# Reshaping a nanobody against N-alpha-acetyltransferase 40

The target, N-alpha-acetyltransferase 40 from Rhizoctonia solani (possibly one domain of it): MPKSQIPRNRKPRAARPKRKLHELEVLAEKANQLSADELREIFEEYLPPPKLEGVKQDEKRTWTFVDGPTLKSTPEFKDQVWTLFEANMRDIYIQANDPDIPWDPLQKRKELEHRKARLVLVQTPDSLEAFCSFRFEAEEDENGDMRFLVYIYEIQVAQACRGTGIFRRILTALEGMCAELGVQVIMLTCFKCNAQALPIYAHLGFKEVQGESGTSQEFWKPISESTA

The starting nanobody: QVQLQESGGGLVQPGGSLRLSCAASGFTLSDYFTYWVRQAPEKGLEWVSTILRKTGITYYKDSVKGRFTVSRDNAKNTLYLQMNSLKPEDAAQYYCARLDSGDKPGVYRGQGTQVTVSS

This is the structural model for those sequences.
Amino acid sequence: MPKSQIPRNRKPRAARPKRKLHELEVLAEKANQLSADELREIFEEYLPPPKLEGVKQDEKRTWTFVDGPTLKSTPEFKDQVWTLFEANMRDIYIQANDPDIPWDPLQKRKELEHRKARLVLVQTPDSLEAFCSFRFEAEEDENGDMRFLVYIYEIQVAQACRGTGIFRRILTALEGMCAELGVQVIMLTCFKCNAQALPIYAHLGFKEVQGESGTSQEFWKPISESTA
Amino acid sequence: QVQLQESGGGLVQPGGSLRLSCAASGFTLSDYFTYWVRQAPEKGLEWVSTILRKTGITYYKDSVKGRFTVSRDNAKNTLYLQMNSLKPEDAAQYYCARLDSGDKPGVYRGQGTQVTVSS
Repeated sequence: MPKSQIPRNRKPRAARPKRKLHELEVLAEKANQLSADELREIFEEYLPPPKLEGVKQDEKRTWTFVDGPTLKSTPEFKDQVWTLFEANMRDIYIQANDPDIPWDPLQKRKELEHRKARLVLVQTPDSLEAFCSFRFEAEEDENGDMRFLVYIYEIQVAQACRGTGIFRRILTALEGMCAELGVQVIMLTCFKCNAQALPIYAHLGFKEVQGESGTSQEFWKPISESTA
Repeated sequence: QVQLQESGGGLVQPGGSLRLSCAASGFTLSDYFTYWVRQAPEKGLEWVSTILRKTGITYYKDSVKGRFTVSRDNAKNTLYLQMNSLKPEDAAQYYCARLDSGDKPGVYRGQGTQVTVSS
């Protein structure tokens, strides 16, 4: 079972007693040690080309990989990411009124700047068109079976750039990168009040995690054993 | 039937070299995430090295960096681990592994091959 009943903002675990790491935990630790350049190289192998009508706009784009600490120390990137996130999500957070995932700018900034956070920024000289924030994790399911997974914390596209295929290109490349790295599952959480986003995830093959939350829905998608 | 068959182990002196092979059958090695693990007495499985299936980028446990080299020959459907400058702490049963994805998790390993380092 995927990690279905814990919001993505769950409290960090207490320090564990020493134990031998599960094989999948070791793989997740190694993924967390990959550099931004190494991730970019893998991601780019799976990035599909733009549609014909989008080629000129795509030529203006820079695809930038950073980790959370680099985001924190790079004011222009940090401000661009925050502005896009806030524009897309503030009203949705407030409408959802989720007791576990409140609108909390300080907490969200810490989440985006976390040492394990990985970000893809899609930029032009004039703006940030999209970003995705994700993490590599290894977690036990309810039966105690370890899973190596990617959790998508944010995937945001500027309103002016929607309908250009950028969301699907990011997700496709992320799935290919996950398959390359041995990631078994991609997971994310979406607020139920986010009516535009919910059907997209189902259409893209994400399955609902069965759970208790009345305000949010967790999704998971198995990574294909062959991505060719 | 999916199978992995390790070979190339043996007895070497400290500082010696061995080349391990892992022949895969029943699947194409480069379609899956594959890696080397080892198990010494009194220890659990310990990841050693990975070569990524498409990009060919390699990763190593810190204690073996610079001494071990992982490679893959797609024509022979075989994964290799070249082990140089062997130390007593490298002595273990070595396995190659294939990791399955998604909602049917599985790790396929062969029977392993023994590496013994003694002076």

The site combined a hydrophobic patch with many charged side chains. Target residues L24, L27, L34, I42 and L181 supplied the nonpolar surface, E23, E180 and E225 were among the acids, and K30, R147 and K207 provided positive charge. Numbering is sequential along each chain, with no antibody scheme applied.

In the starting model, the nanobody's CDR1 loop placed F33 against target L27, L181 and G182. CDR2 gathered around target E180, CDR3 reached Q184, K207 and I223, and the framework met the helix bearing E23 and K30. Each mutant was made from and compared with the parent, meaning the best design up to that point. Nothing was measured experimentally; all structures and binding effects are computational predictions.

1. T55R, in CDR2, was predicted to weaken binding. The parent's T55 hydrogen-bonded to target E180 through both its side chain and its backbone. Arginine might seem a natural partner for a glutamate, but the mutant could not be placed reliably on the target. A long side chain may have been unable to reproduce the close geometry of a small hydroxyl. Threonine stayed.

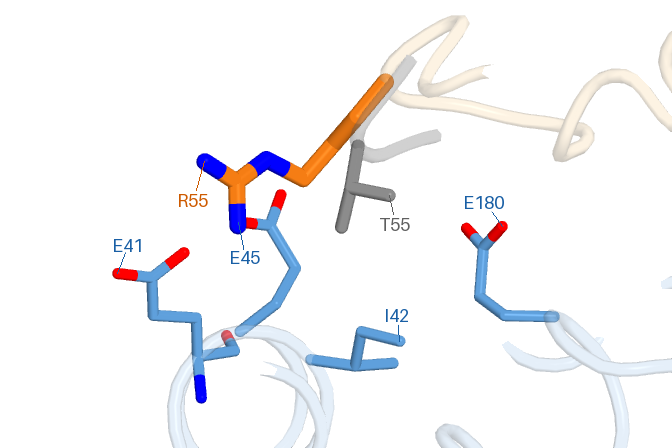
T55R near target E41, I42, E45 and E180, with the old side chain in gray, the new one in orange and target residues in blue. Throughout, dashed lines are the polar contacts of just the one model drawn; a bond that most other predictions lack is treated as absent in the text.

2. F33V+L52I+V107Y underperformed the parent in silico and was dropped. Binder F33 had rested on target L27, L181 and G182, and binder L52 on I42, E180 and L181, while V107 in CDR3 only grazed target E23. The mutant gave no trustworthy model of the complex. Disturbed hydrophobic packing is a plausible cause, though this mutant could not separate the three replacements.

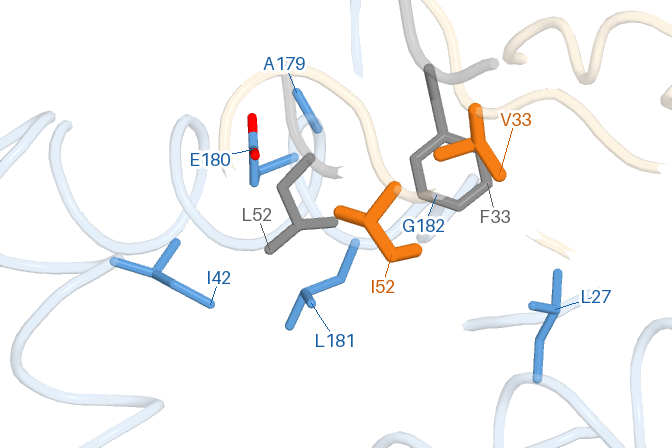
F33V and L52I with target L27, I42, E180, L181 and G182.

3. With D103E, in CDR3, predicted affinity rose. The aspartate had formed a salt bridge with target K207, and the glutamate kept that bridge while also packing against target W220. Its extra methylene probably gave it the reach to touch the aromatic ring without giving up the charge pair. This mutant became the parent.

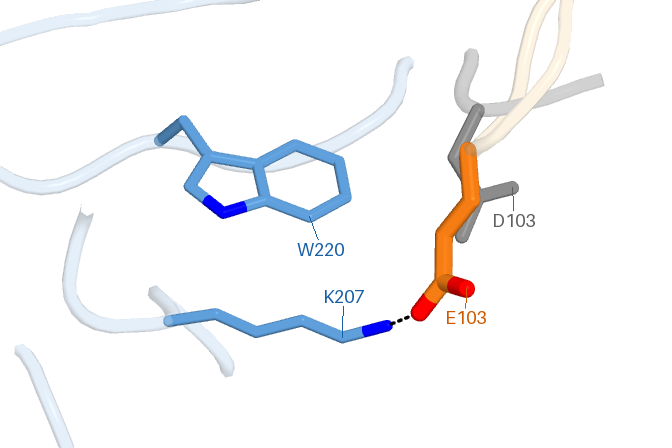
D103E beside target K207 and W220.

4. Y35P, in CDR1, was expected to hurt. Tyrosine had packed against target E23 and hydrogen-bonded to it, whereas proline made no lasting contact. CDR2 shifted too: although some new contacts appeared, target E180 lost its salt bridge to binder R53 and its hydrogen bond to the T55 side chain. Proline restricts the backbone and lacks an amide hydrogen, so it may have disturbed the fold as well as removing a contact. The parent kept Y35.

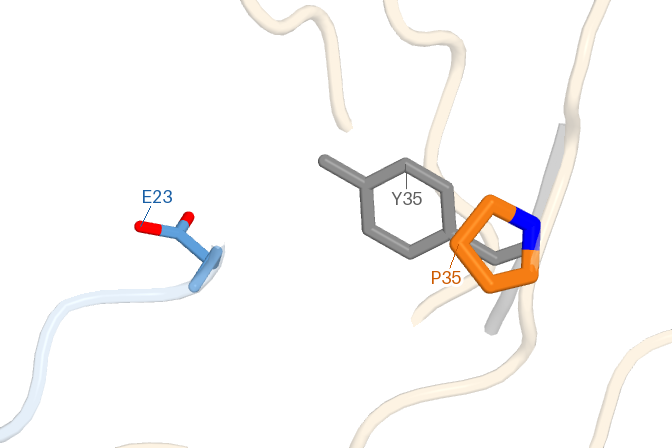
Y35P next to target E23.

5. Predicted affinity fell sharply with R53S, in CDR2. The arginine had lain against target A179 and formed a salt bridge with E180; with serine, no dependable binding pose emerged. Serine removed both the positive charge and most of the side chain's bulk, and either loss could have mattered. The replacement was discarded.

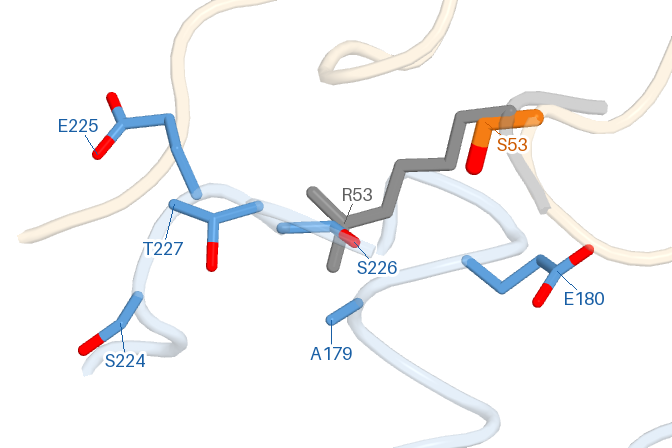
R53S with target A179, E180 and the stretch from S224 to T227.

6. L52D, also in CDR2, underperformed badly in silico. Leucine had packed against target E180 and L181, and the aspartate mutant could not be positioned with confidence. A carboxylate here would have sat beside an acid and a nonpolar side chain, so charge repulsion and the cost of shedding water are likely explanations. L52 was retained.

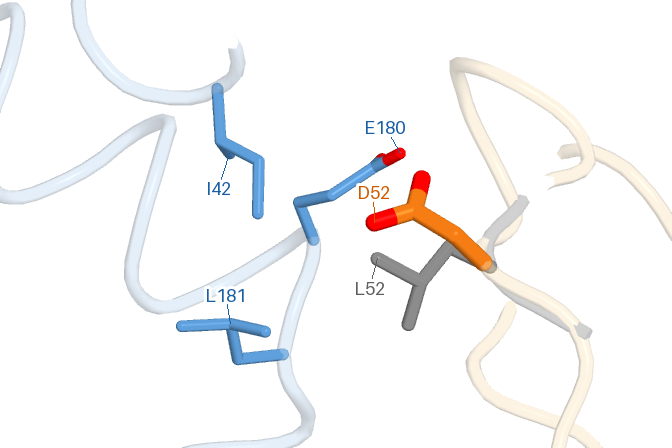
L52D, laid onto the parent's pose, with target I42, E180 and L181.

7. T55S was predicted to weaken binding and was not kept. In this parent, threonine touched target I42 as well as hydrogen-bonding to E180. Serine preserved only the backbone bond to E180, and binder R53 lost its salt bridge to the same glutamate. Since both residues carry a hydroxyl, threonine's methyl group probably mattered, supplying some packing and holding the hydroxyl in a useful orientation.

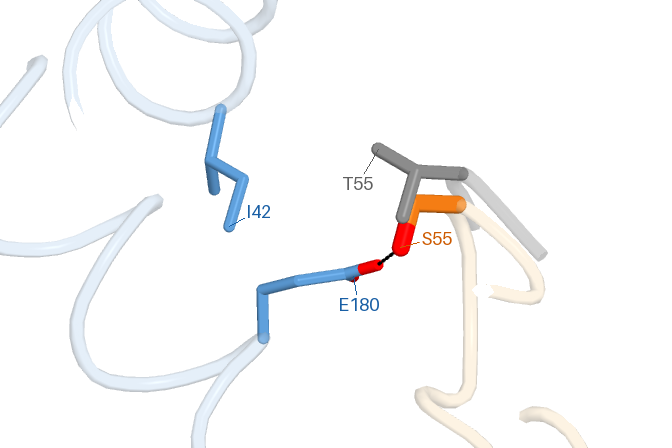
T55S alongside target I42 and E180.

8. L52G left predicted affinity about unchanged, and the parent stood. Leucine's packing against target E180 and L181 shrank to a faint touch on E180. Binder T55 gained packing on that glutamate, while R53 lost its salt bridge. The leucine side chain thus appeared dispensable, which suggests that L52D had suffered mainly from what the aspartate introduced.

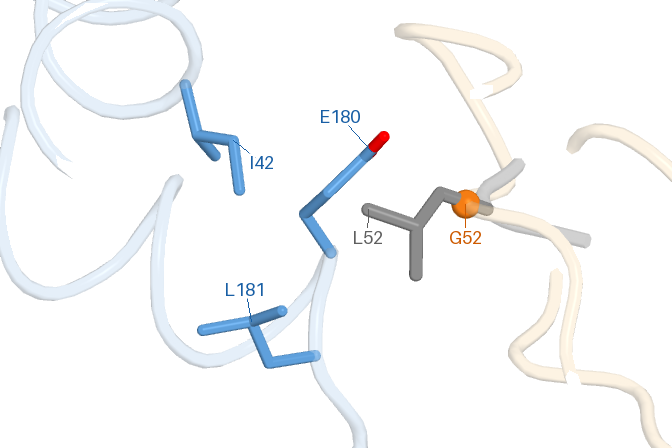
L52G with target I42, E180 and L181.

9. L52I, this time alone, was expected to hurt severely. Where leucine had sat against target E180 and L181, its isomer yielded no reliable complex. Isoleucine branches right next to the backbone, and that bulk may have crowded the loop or the target. Taken with glycine and aspartate, it suggested a position that tolerated empty space better than an ill-fitting shape or a negative charge. Leucine again remained.

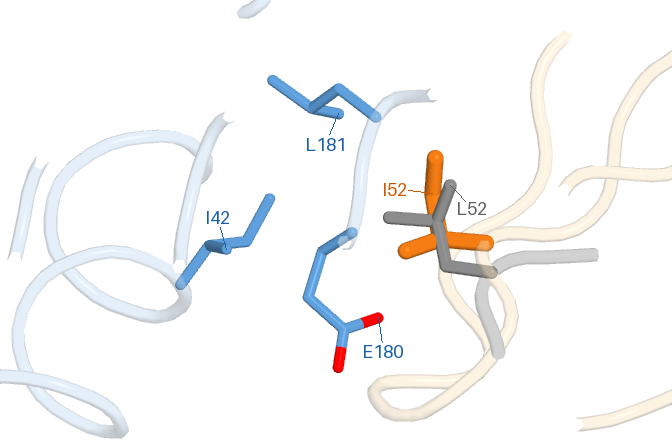
L52I near target I42, E180 and L181.

10. S101G, in CDR3, outperformed the parent in silico. Serine had packed against target Q184 and I223 and hydrogen-bonded to the I223 backbone and to E225. Glycine retained only the bond from its own backbone to E225, so the contacts did not explain the gain. Perhaps its flexibility let the loop adopt a less strained shape. S101G joined D103E in the new parent.

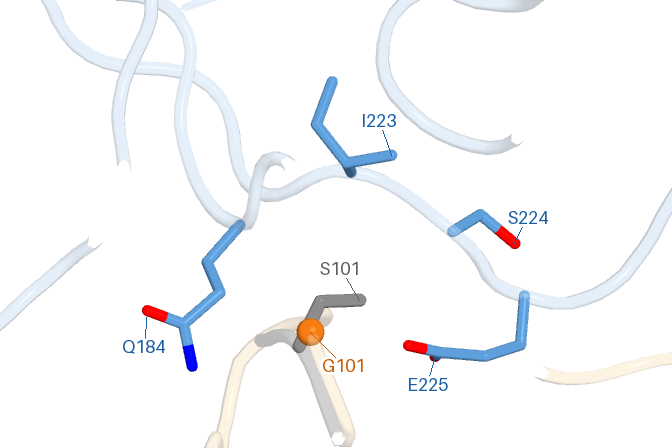
S101G with target Q184, I223, S224 and E225.

11. F33L brought a large fall in predicted affinity and was set aside. Leucine touched the same target residues as phenylalanine: L27, L181 and G182. In the framework, however, binder W47 lost its contact with target L27, and binder D62 lost its salt bridge to K30. The broad, flat ring may have seated the nanobody in a way that a smaller aliphatic side chain could not, even with the same neighbours.

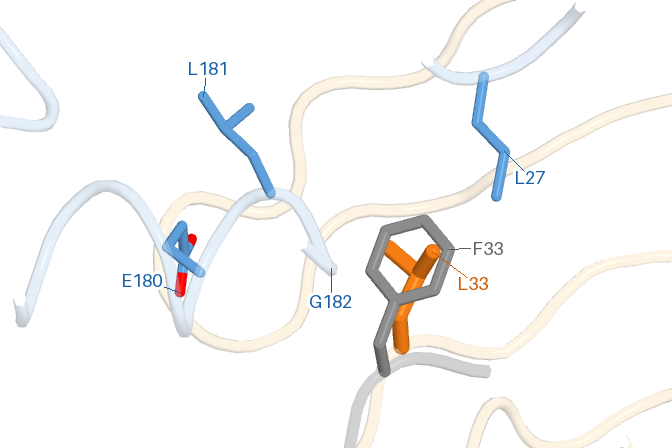
F33L against target L27, E180, L181 and G182.

12. Y32R+F33Y+R53W was predicted to weaken binding. Locally, the changes looked reasonable. Binder R32 kept the tyrosine's packing on target E225 and added a salt bridge, and Y33 kept the contacts of F33. W53 packed against target A179 and E180, which arginine had only brushed in this parent. Further packing appeared elsewhere, but binder G101 lost its backbone hydrogen bond to E225. These contacts did not clearly account for the decline, and no single replacement could be blamed. None was carried forward.

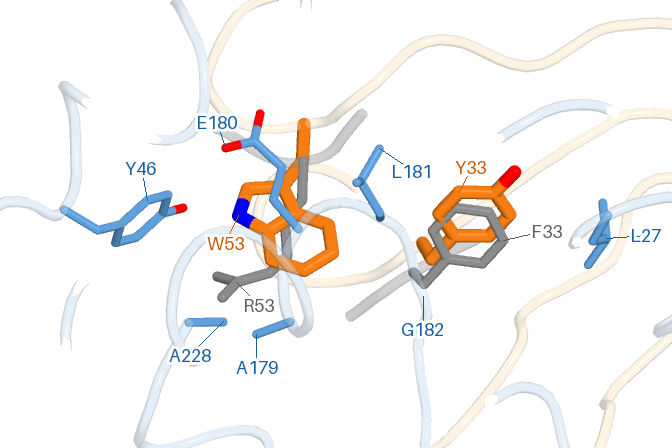
F33Y and R53W with target L27, Y46, A179, E180, L181 and G182.

13. F33T+G56R+Y59K underperformed by a wide margin in silico, leaving the parent in place. Binder F33 had covered target L27, L181 and G182, binder Y59 had leaned on L34, and G56 had made only glancing contact with E180. No convincing pose was found for the mutant. Exchanging two aromatic rings for polar side chains probably cost hydrophobic packing, although the arginine could also have contributed.

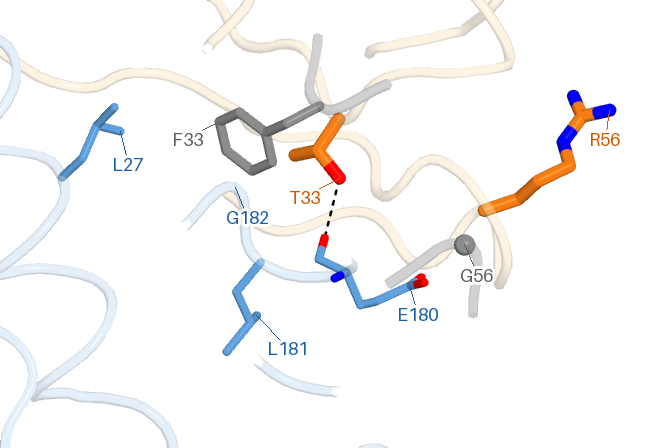
F33T and G56R with target L27, E180, L181 and G182.

14. V107I, in CDR3, was expected to help. Valine had made no persistent contact with the target, while isoleucine just reached E23. So light a touch explained little, but the added carbon may have filled some space at the edge of the interface. The parent now carried D103E, S101G and V107I.

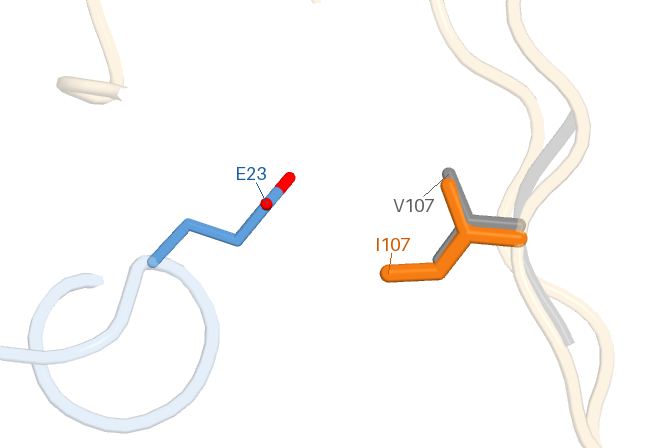
V107I beside target E23.

15. R53F+G56Y+D100S was predicted to strengthen binding, and all three replacements were kept. Binder R53 had packed on target A179 and hydrogen-bonded to the E225 backbone; phenylalanine instead lay against A179 and E180. Y56 made no stable contact where glycine had skimmed E180. Binder D100 had formed a backbone hydrogen bond to target Q184 but sat close to the like-charged E225, whereas neutral S100 only grazed Q184. Elsewhere, binder G102 gained a backbone hydrogen bond to target R147 and binder P105 gained packing on D145, while contacts from W47 to target V26 and from L99 to target Q184 disappeared. Aromatic packing and relief of charge repulsion are both plausible contributors, but none of the replacements was tested alone.

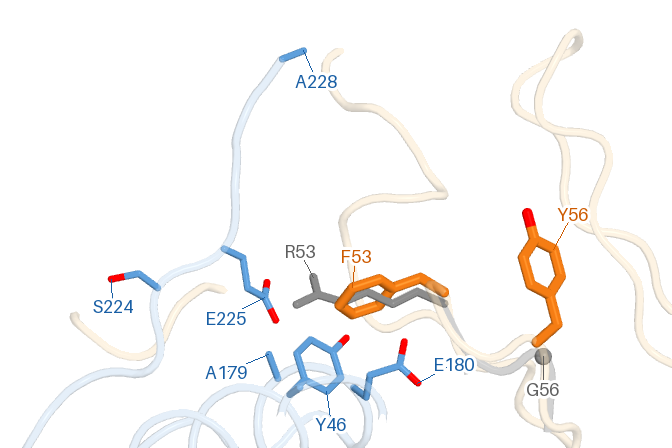
R53F and G56Y with target Y46, A179, E180, S224, E225 and A228.

The best design overall was R53F+G56Y+D100S+S101G+D103E+V107I. It far outperformed the starting nanobody in silico, and its interface was predicted with confidence.

Its sequence: QVQLQESGGGLVQPGGSLRLSCAASGFTLSDYFTYWVRQAPEKGLEWVSTILFKTYITYYKDSVKGRFTVSRDNAKNTLYLQMNSLKPEDAAQYYCARLSGGEKPGIYRGQGTQVTVSS

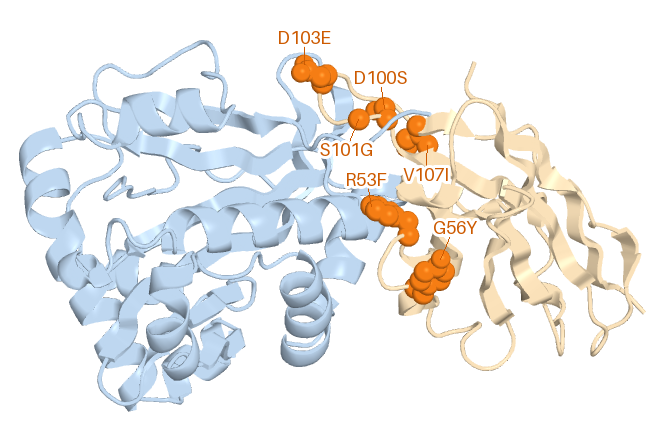
The whole final complex, with the target in pale blue, the binder in pale orange and the side chains that differ from the start as orange spheres.

## What this target wants from a binder

The predictions favored a hydrophobic, largely aromatic core. Binder F33 covered target L27, L181 and G182, with Y35, W47 and L99 also converging on L27 and Y59 resting on L34. Every mutant that changed F33 fared worse, although only leucine was tested alone. Binder Y35 and R109 added polar contacts with target E23.

Around target E180, the models favored threonine at binder position 55 over both serine and arginine. Position 52 accepted leucine or glycine. Position 53 seemed to need a sizeable side chain able to pack on target A179, and positive charge appeared optional, since the best design carried phenylalanine there.

In CDR3, the predictions rewarded small adjustments: glycine at 101, glutamate at 103 to pair with target K207, and isoleucine at 107, which packed against target L24 in the final model. A neutral residue at 100, near target E225, may also help, though it appeared only in combination.

The replacements to avoid, on these predictions, are a smaller side chain at binder position 33, proline at 35, aspartate or isoleucine at 52, and serine at 53. Despite the many acids at the site, no mutant that introduced arginine or lysine improved predicted binding, so shape appeared to be a better guide than charge alone.